The target is a probable molybdenum cofactor guanylyltransferase from Salinicoccus.

Target sequence: MTETIGIVLAGGNSTRFGEDKAFFELEGRPMYRHALDALVEAGRCDRIAISTNARLKAHFNGYQTVVDHPEFQDQGPLGGLFALAEAFPGQRLLVVTCDAPYVSPSWLQILHDRAVEHKDAIIVTKEGERLHPLIAVYQGSDLSKTIRQLLEENRRSMRALFEKKEMIEVDAALHDIDNGTFMNINRKTDIH

Starting minibinder: QLTLEELEKYYKEYRRLMFDAFYKKNEADMNGDKELAKYYGKLYKKYRKIVQALELAMAKKKQ

A model of the two together, with the target as the first chain:
């Protein structure tokens, strides 16, 4: 039986934030906790892992951490996804960036349940005309192999993966999702 | 009948228990302790169900 691994992406180094964003306190909790807590509340994850870098790895007690694979270091988000696919072969990766702290448990349930219905498809959040590749489900038995091929071709974007695998967009407009659910916090001034 | 304030108090308590159970399940999984992971997995599901019920009750009080 395929397990669902909840993934918090917490490896970014934002100089515009002036500190490690994952640990910035937002509403009484570090930023990464918002994504982690949503995954726990969604009730769809068998495990949670944190995608991060070597410098931050030690700060995530109690959860498995995944850093870039030695073969493909510093290859952007696709490199991080490759390391995750290698760490959890054949498993469903329900991915949430710590940059989007307002993603709800109910939205994660919708993504996950769609992914269960379409076991080889990537399930991506759509908000208006915008895709959110870091609020998405990555799965399929060929995931690691497909990513390796892209990285060997020097293609580094998550969107390059959409050209190679079936992708299903889940439109937030059809699900009564609150405005601001997918807002990225990239600077402290984005906080209201 | 519970007030909104009492519901919010229980919500915070059971939410904390839910997160603790999930944390301990994950720790047991990392240690290869299948029986402990199963125990905390069941506990997590129980508390999550209570949290959901409290969320619904609080939503009704706000209508």

However plausible they look, the structures and binding effects described here are all predictions, not measurements.

The first step makes Leu54Ile in the binder's second helix, and predicted affinity is essentially unchanged. Neither side chain keeps up any contact with the target, so moving a methyl branch here has little to act on. The starting design remains the incumbent, the best so far and the basis for the next step.

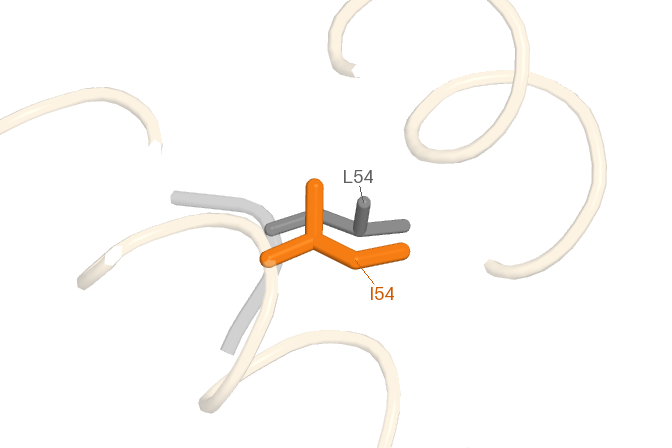
Leu54Ile, with the old side chain in gray and the new in orange; target residues, blue in the close-ups, are too distant to appear here. These views use one predicted model apiece and draw its polar contacts as dashes; the discussion ignores those that don't recur across predictions.

Next, Tyr11Asp and Met30Leu go into the first helix, and the pair comes out level with the incumbent. Tyr11 only grazes target Glu41, and the aspartate finds no lasting partner. Met30 lies against target Tyr63 and Gln64, whereas leucine reaches only Gln64. The lost contacts appear dispensable, but neither substitution is kept.

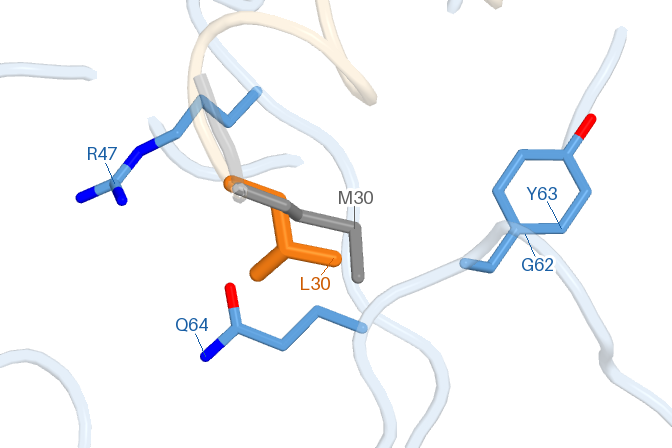
Met30Leu beside target Arg47, Gly62, Tyr63 and Gln64.

Asn26Lys, also in the first helix, is predicted to destabilize the complex severely. The asparagine hydrogen-bonds to the backbone of target Ile48 and rests against Tyr63; with lysine, the binder cannot be placed reliably. A backbone partner demands a particular distance and angle, which a short amide can probably meet and a long, charged side chain cannot. Asn26 stays.

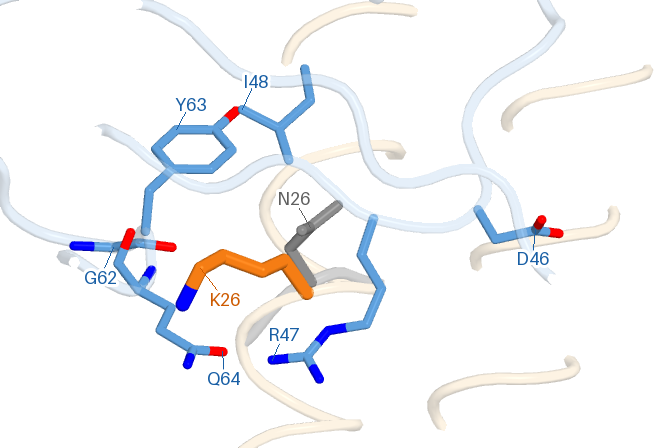
Asn26Lys laid onto the incumbent's pose, near target Arg47, Ile48 and Tyr63.

Phe19Ala with Phe22Leu comes out far behind in the prediction. In the incumbent, these neighbors on one helical face flank target Val40, with Phe19 also covering Asp37 and Glu41, and Phe22 covering Arg47 and Ile48. Alanine scarcely reaches Val40, and leucine retains Val40 alone. The binder shifts, and its Arg15 loses a salt bridge to target Glu41. Reduced hydrophobic burial is the likely cost, though it cannot be divided between the two substitutions.

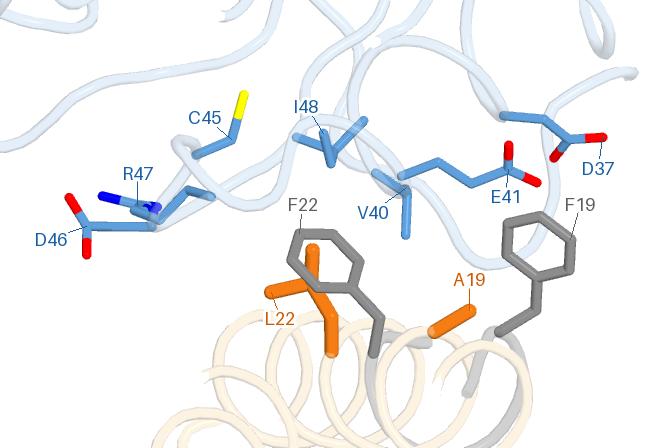
Phe19Ala and Phe22Leu with target Asp37, Val40, Glu41, Arg47 and Ile48.

The following step pairs Phe22Leu with Tyr23Ala, and predicted affinity decreases sharply. This removes both the ring that lies on target Val40, Arg47 and Ile48 and the one that lies on target Gly62 and Tyr63. No trustworthy binding mode emerges. Having Phe22Leu in both pairs casts suspicion on it without isolating it, and the incumbent is retained.

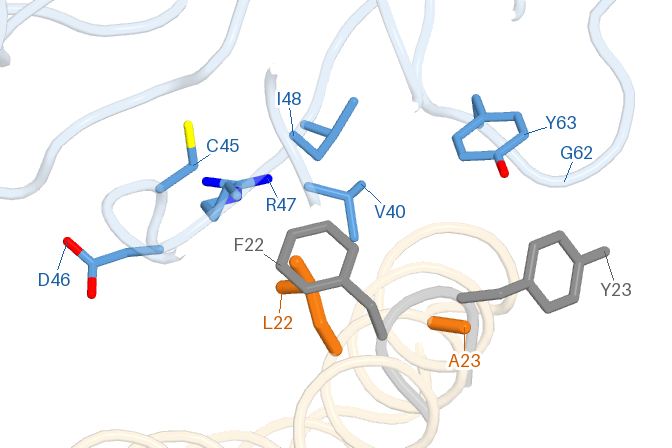
Phe22Leu and Tyr23Ala with target Val40, Arg47, Ile48, Gly62 and Tyr63.

Lys25Arg is inferior by the score. Lysine donates a hydrogen bond to the backbone of Asp46 in a target loop. Arginine instead forms a salt bridge with target Glu3 and lies against target Arg47, bringing two positive charges together. The binder moves, gaining some contacts but losing those of Phe19 with target Asp37 and Tyr23 with target Gly62. Conserving the charge apparently does not conserve the fit, so lysine remains.

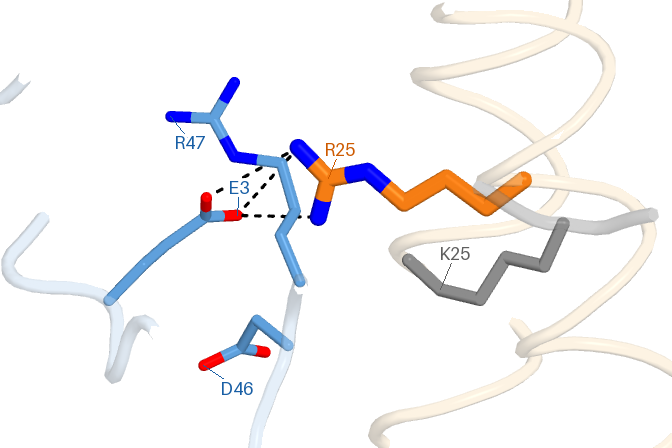
Lys25Arg among target Glu3, Asp46 and Arg47.

With Lys25Tyr and Met30Tyr, the design falls far behind in the prediction. The original residues supply the bond to the target's Asp46 backbone and the packing against its Tyr63 and Gln64. Two bulky rings may be hard to accommodate along these loops, but the variant's placement is too uncertain to say what either does. Both are dropped.

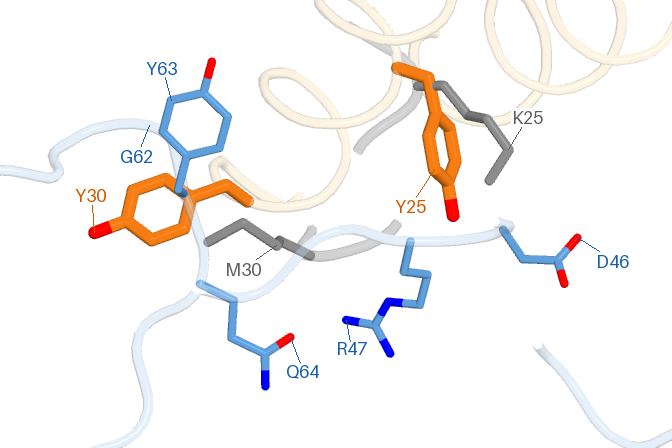
Lys25Tyr and Met30Tyr near target Asp46, Arg47, Tyr63 and Gln64.

Arg16Glu and Tyr23Gly come next, and predicted affinity increases. Position 16 has no persistent target contact before or after, and glycine only brushes target Gly62 and Tyr63, where tyrosine had packed. Binder Phe19 also loses touch with target Glu41, and binder Asp29 with target Arg47. The contacts do not explain the gain, and neither substitution can claim it alone. Both enter the new incumbent.

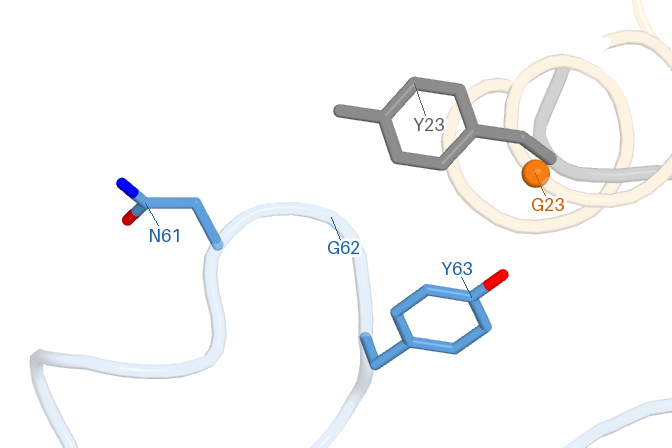
Tyr23Gly opposite target Asn61, Gly62 and Tyr63.

On that background, Phe19Leu is predicted to stabilize the complex. Leucine sits against Asp37 and Val40 on the target helix, just as phenylalanine does. Since the partners are the same, the benefit may lie in shape, with a compact hydrophobic group settling more comfortably between the helices. Leu19 is carried forward.

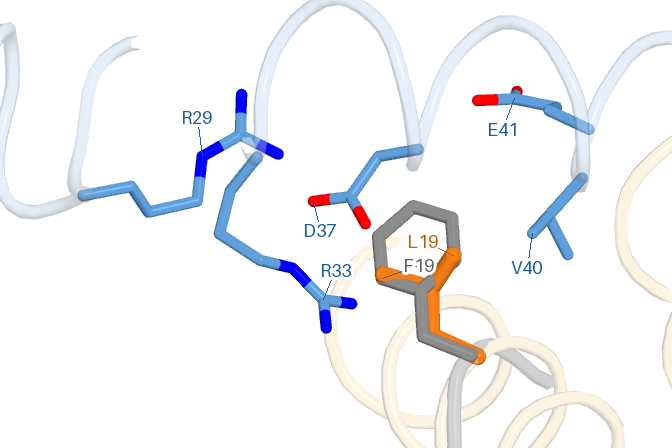
Phe19Leu facing target Arg33, Asp37, Val40 and Glu41.

Combining the reversal Leu19Phe with Arg48Pro gives a design that is far inferior by the score. Position 19 keeps its partners, though it returns to the less favored residue. Arg48, in the second helix, hydrogen-bonds to the backbone of target Glu41 and Ala42 and leans on Gly43; proline retains only the Gly43 contact. Proline also lacks the amide hydrogen a helix needs, and the resulting strain plausibly adds to the cost of the reversal. The incumbent stands.

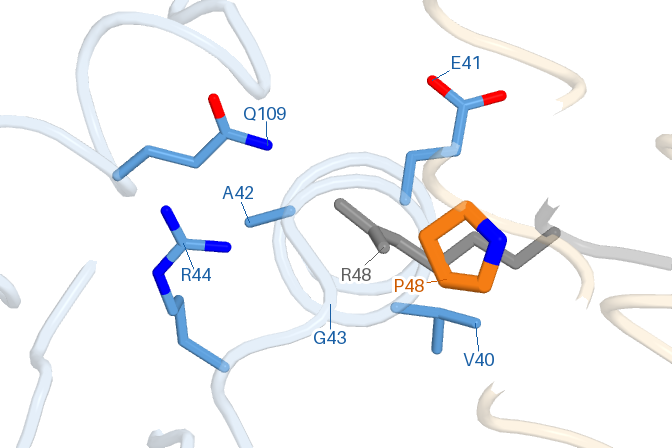
Arg48Pro beside target Glu41, Ala42, Gly43 and Arg44.

Tyr44Met, one turn earlier in the second helix, causes a large decrease in predicted affinity. Tyrosine both packs against target Val40 and hydrogen-bonds to its backbone, while methionine makes no sustained contact. The site seems to need a rigid ring holding a hydroxyl in place, which a flexible thioether cannot imitate. Tyr44 is retained.

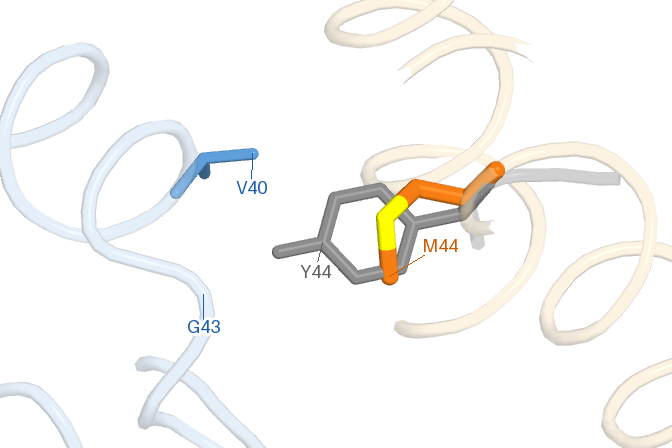
Tyr44Met with target Val40 and Gly43.

Tyr11Lys makes no appreciable difference to the prediction. In the current incumbent, Tyr11 hydrogen-bonds to target Glu41; lysine, despite its complementary charge, forms no stable interaction. That bond is probably worth little, as is common when water can replace it, and the incumbent is unchanged.

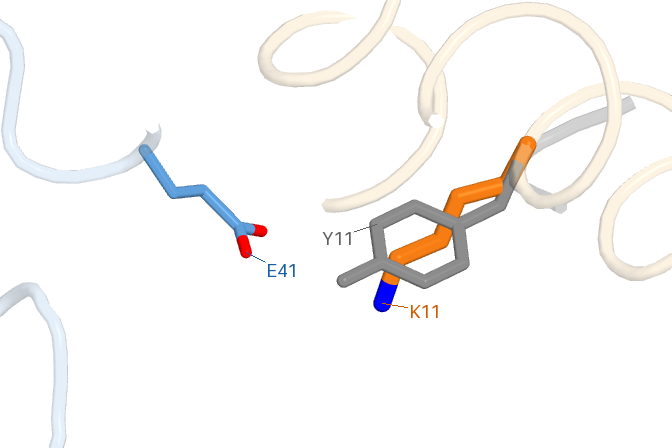
Tyr11Lys near target Glu41.

Leu43Ala, Arg48His and Lys62Arg, all in the second helix, together roughly tie with the incumbent by the score. Binder positions 43 and 62 do not engage the target in either form. Histidine keeps the bond to the target's Glu41 backbone and packs against Glu41 and Gly43. It gives up the bond to target Ala42 but also avoids arginine's close approach to the like-charged target Arg44, so these effects may cancel. None of the three is adopted.

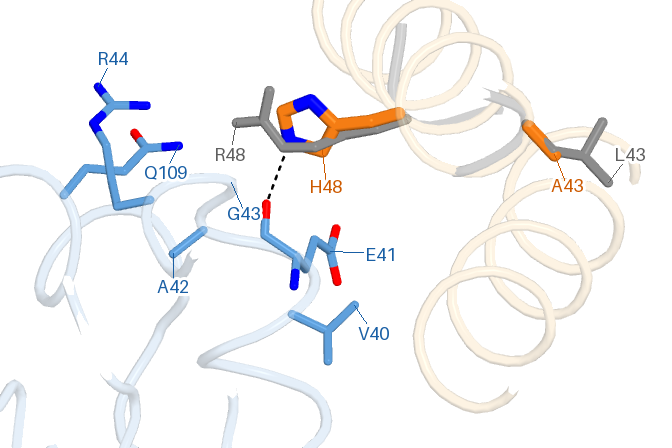
Arg48His and Leu43Ala, with target Glu41, Ala42, Gly43 and Arg44.

Arg15Met, Leu19Met and Phe22Val are jointly predicted to destabilize the complex greatly. Arg15 had supplied a salt bridge to target Glu41, while Leu19 and Phe22 enclosed target Val40. The variant has no dependable docked position. Valine, short and a poor helix former, is a reasonable suspect in place of the ring, but any of the three could contribute. All are discarded.

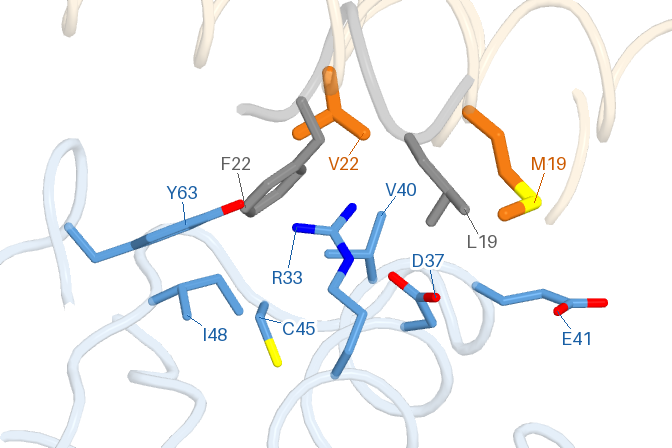
Phe22Val and Leu19Met around target Asp37, Val40, Glu41 and Ile48.

The step that combines Arg15Tyr, Phe22Tyr and Glu55Lys comes out ahead in the prediction. Tyr15 packs against target Glu41, surrendering arginine's salt bridge but also removing a positive charge near target Arg29. From the second helix, Lys55 takes over the bridge to Glu41, where Glu55 had set one acid beside another. Tyr22 loses contact with target Arg47, stays on Val40 and Ile48, and adds a hydrogen bond to the Cys45 backbone. Binder Met18 also gains contact with target Val40. Better charge pairing and the new bond could both help; the three substitutions share the credit and join the incumbent.

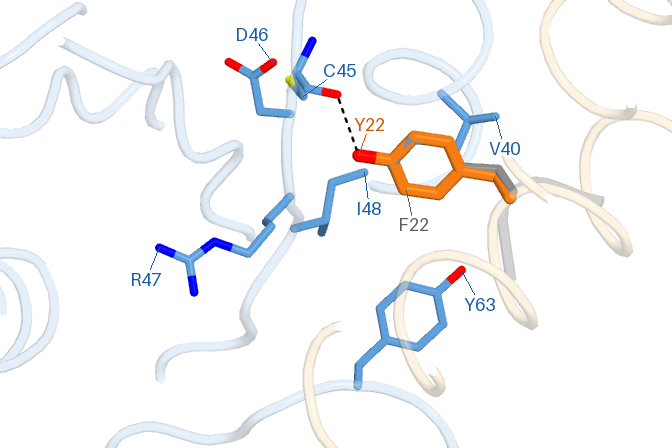
Phe22Tyr with target Val40, Cys45, Arg47 and Ile48.

Leu19Tyr then lowers predicted affinity steeply. The tyrosine leaves leucine's place on target Asp37 and Val40 and lies against Arg33 and Leu36 instead. Binder Tyr15 picks up hydrogen bonds to target Asp37 and Glu41, but these do not compensate. Because phenylalanine can occupy the original site, the extra hydroxyl may be what displaces this ring. Leu19 stays.

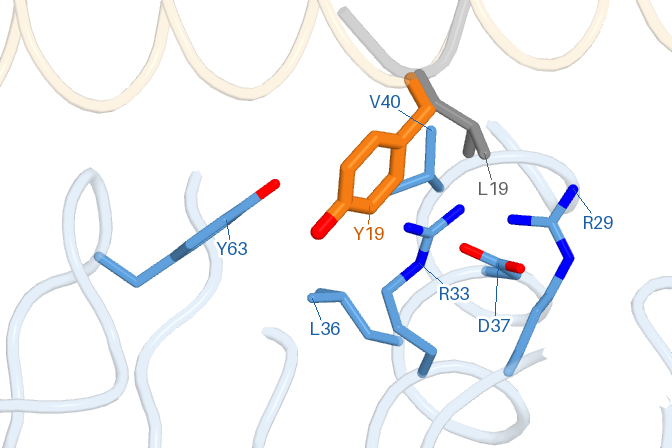
Leu19Tyr among target Arg33, Leu36, Asp37 and Val40.

Arg48Leu leaves the predicted stability of the complex about where it was. Leucine rests against target Glu41, with neither arginine's backbone hydrogen bonds nor its repulsion from target Arg44. As with histidine, the trade looks even, which suggests that the earlier trouble with proline had more to do with the helix than with lost bonds. The substitution is not kept.

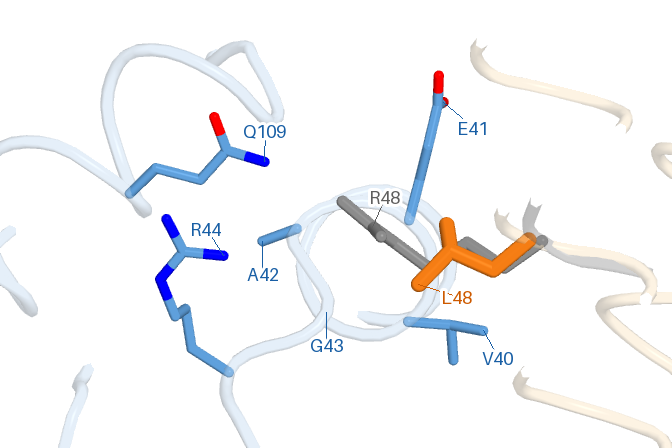
Arg48Leu beside target Glu41, Ala42, Gly43 and Arg44.

The best design overall therefore carries Arg15Tyr, Arg16Glu, Phe19Leu, Phe22Tyr, Tyr23Gly and Glu55Lys. It is far superior to the start by the score, and its interface is modelled with confidence. In this model, binder Glu16 also forms a salt bridge with target Arg29, which was not seen when the glutamate was introduced.

Final minibinder: QLTLEELEKYYKEYYELMLDAYGKKNEADMNGDKELAKYYGKLYKKYRKIVQALKLAMAKKKQ

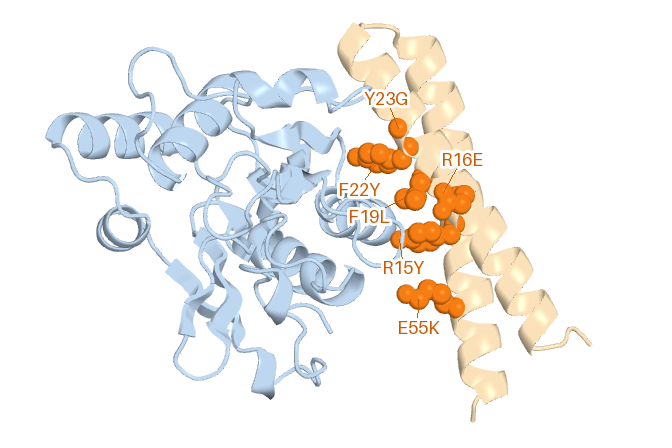
The final complex, with the target in pale blue, the binder in pale orange and the side chains that differ from the start as orange spheres.

The predictions favor a binder that surrounds target Val40 with well-fitted side chains and hydrogen-bonds to the nearby backbone. On the binder, that means a medium-sized hydrophobic residue at 19, leucine being the best tried, with Met18 alongside, an aromatic ring at 22, and tyrosine at 44. Binder Tyr44, Tyr22, Lys25 and Asn26 address the backbone of target Val40, Cys45, Asp46 and Ile48, respectively, and their reach appears to matter as much as their polarity. Around this core, the favored design pairs its charges, setting Lys55 against target Glu41 and Glu16 against target Arg29, with a neutral tyrosine at 15, although these were never tested singly.

Binder positions 11, 30, 43, 48, 54 and 62 each accept at least one alternative, and 23 can do without its ring. The predictions disfavor tyrosine at 19, arginine at 25, lysine at 26 and methionine at 44, as well as the combinations that put a smaller aliphatic residue at 22, tyrosines at both 25 and 30, or proline into the helix at 48.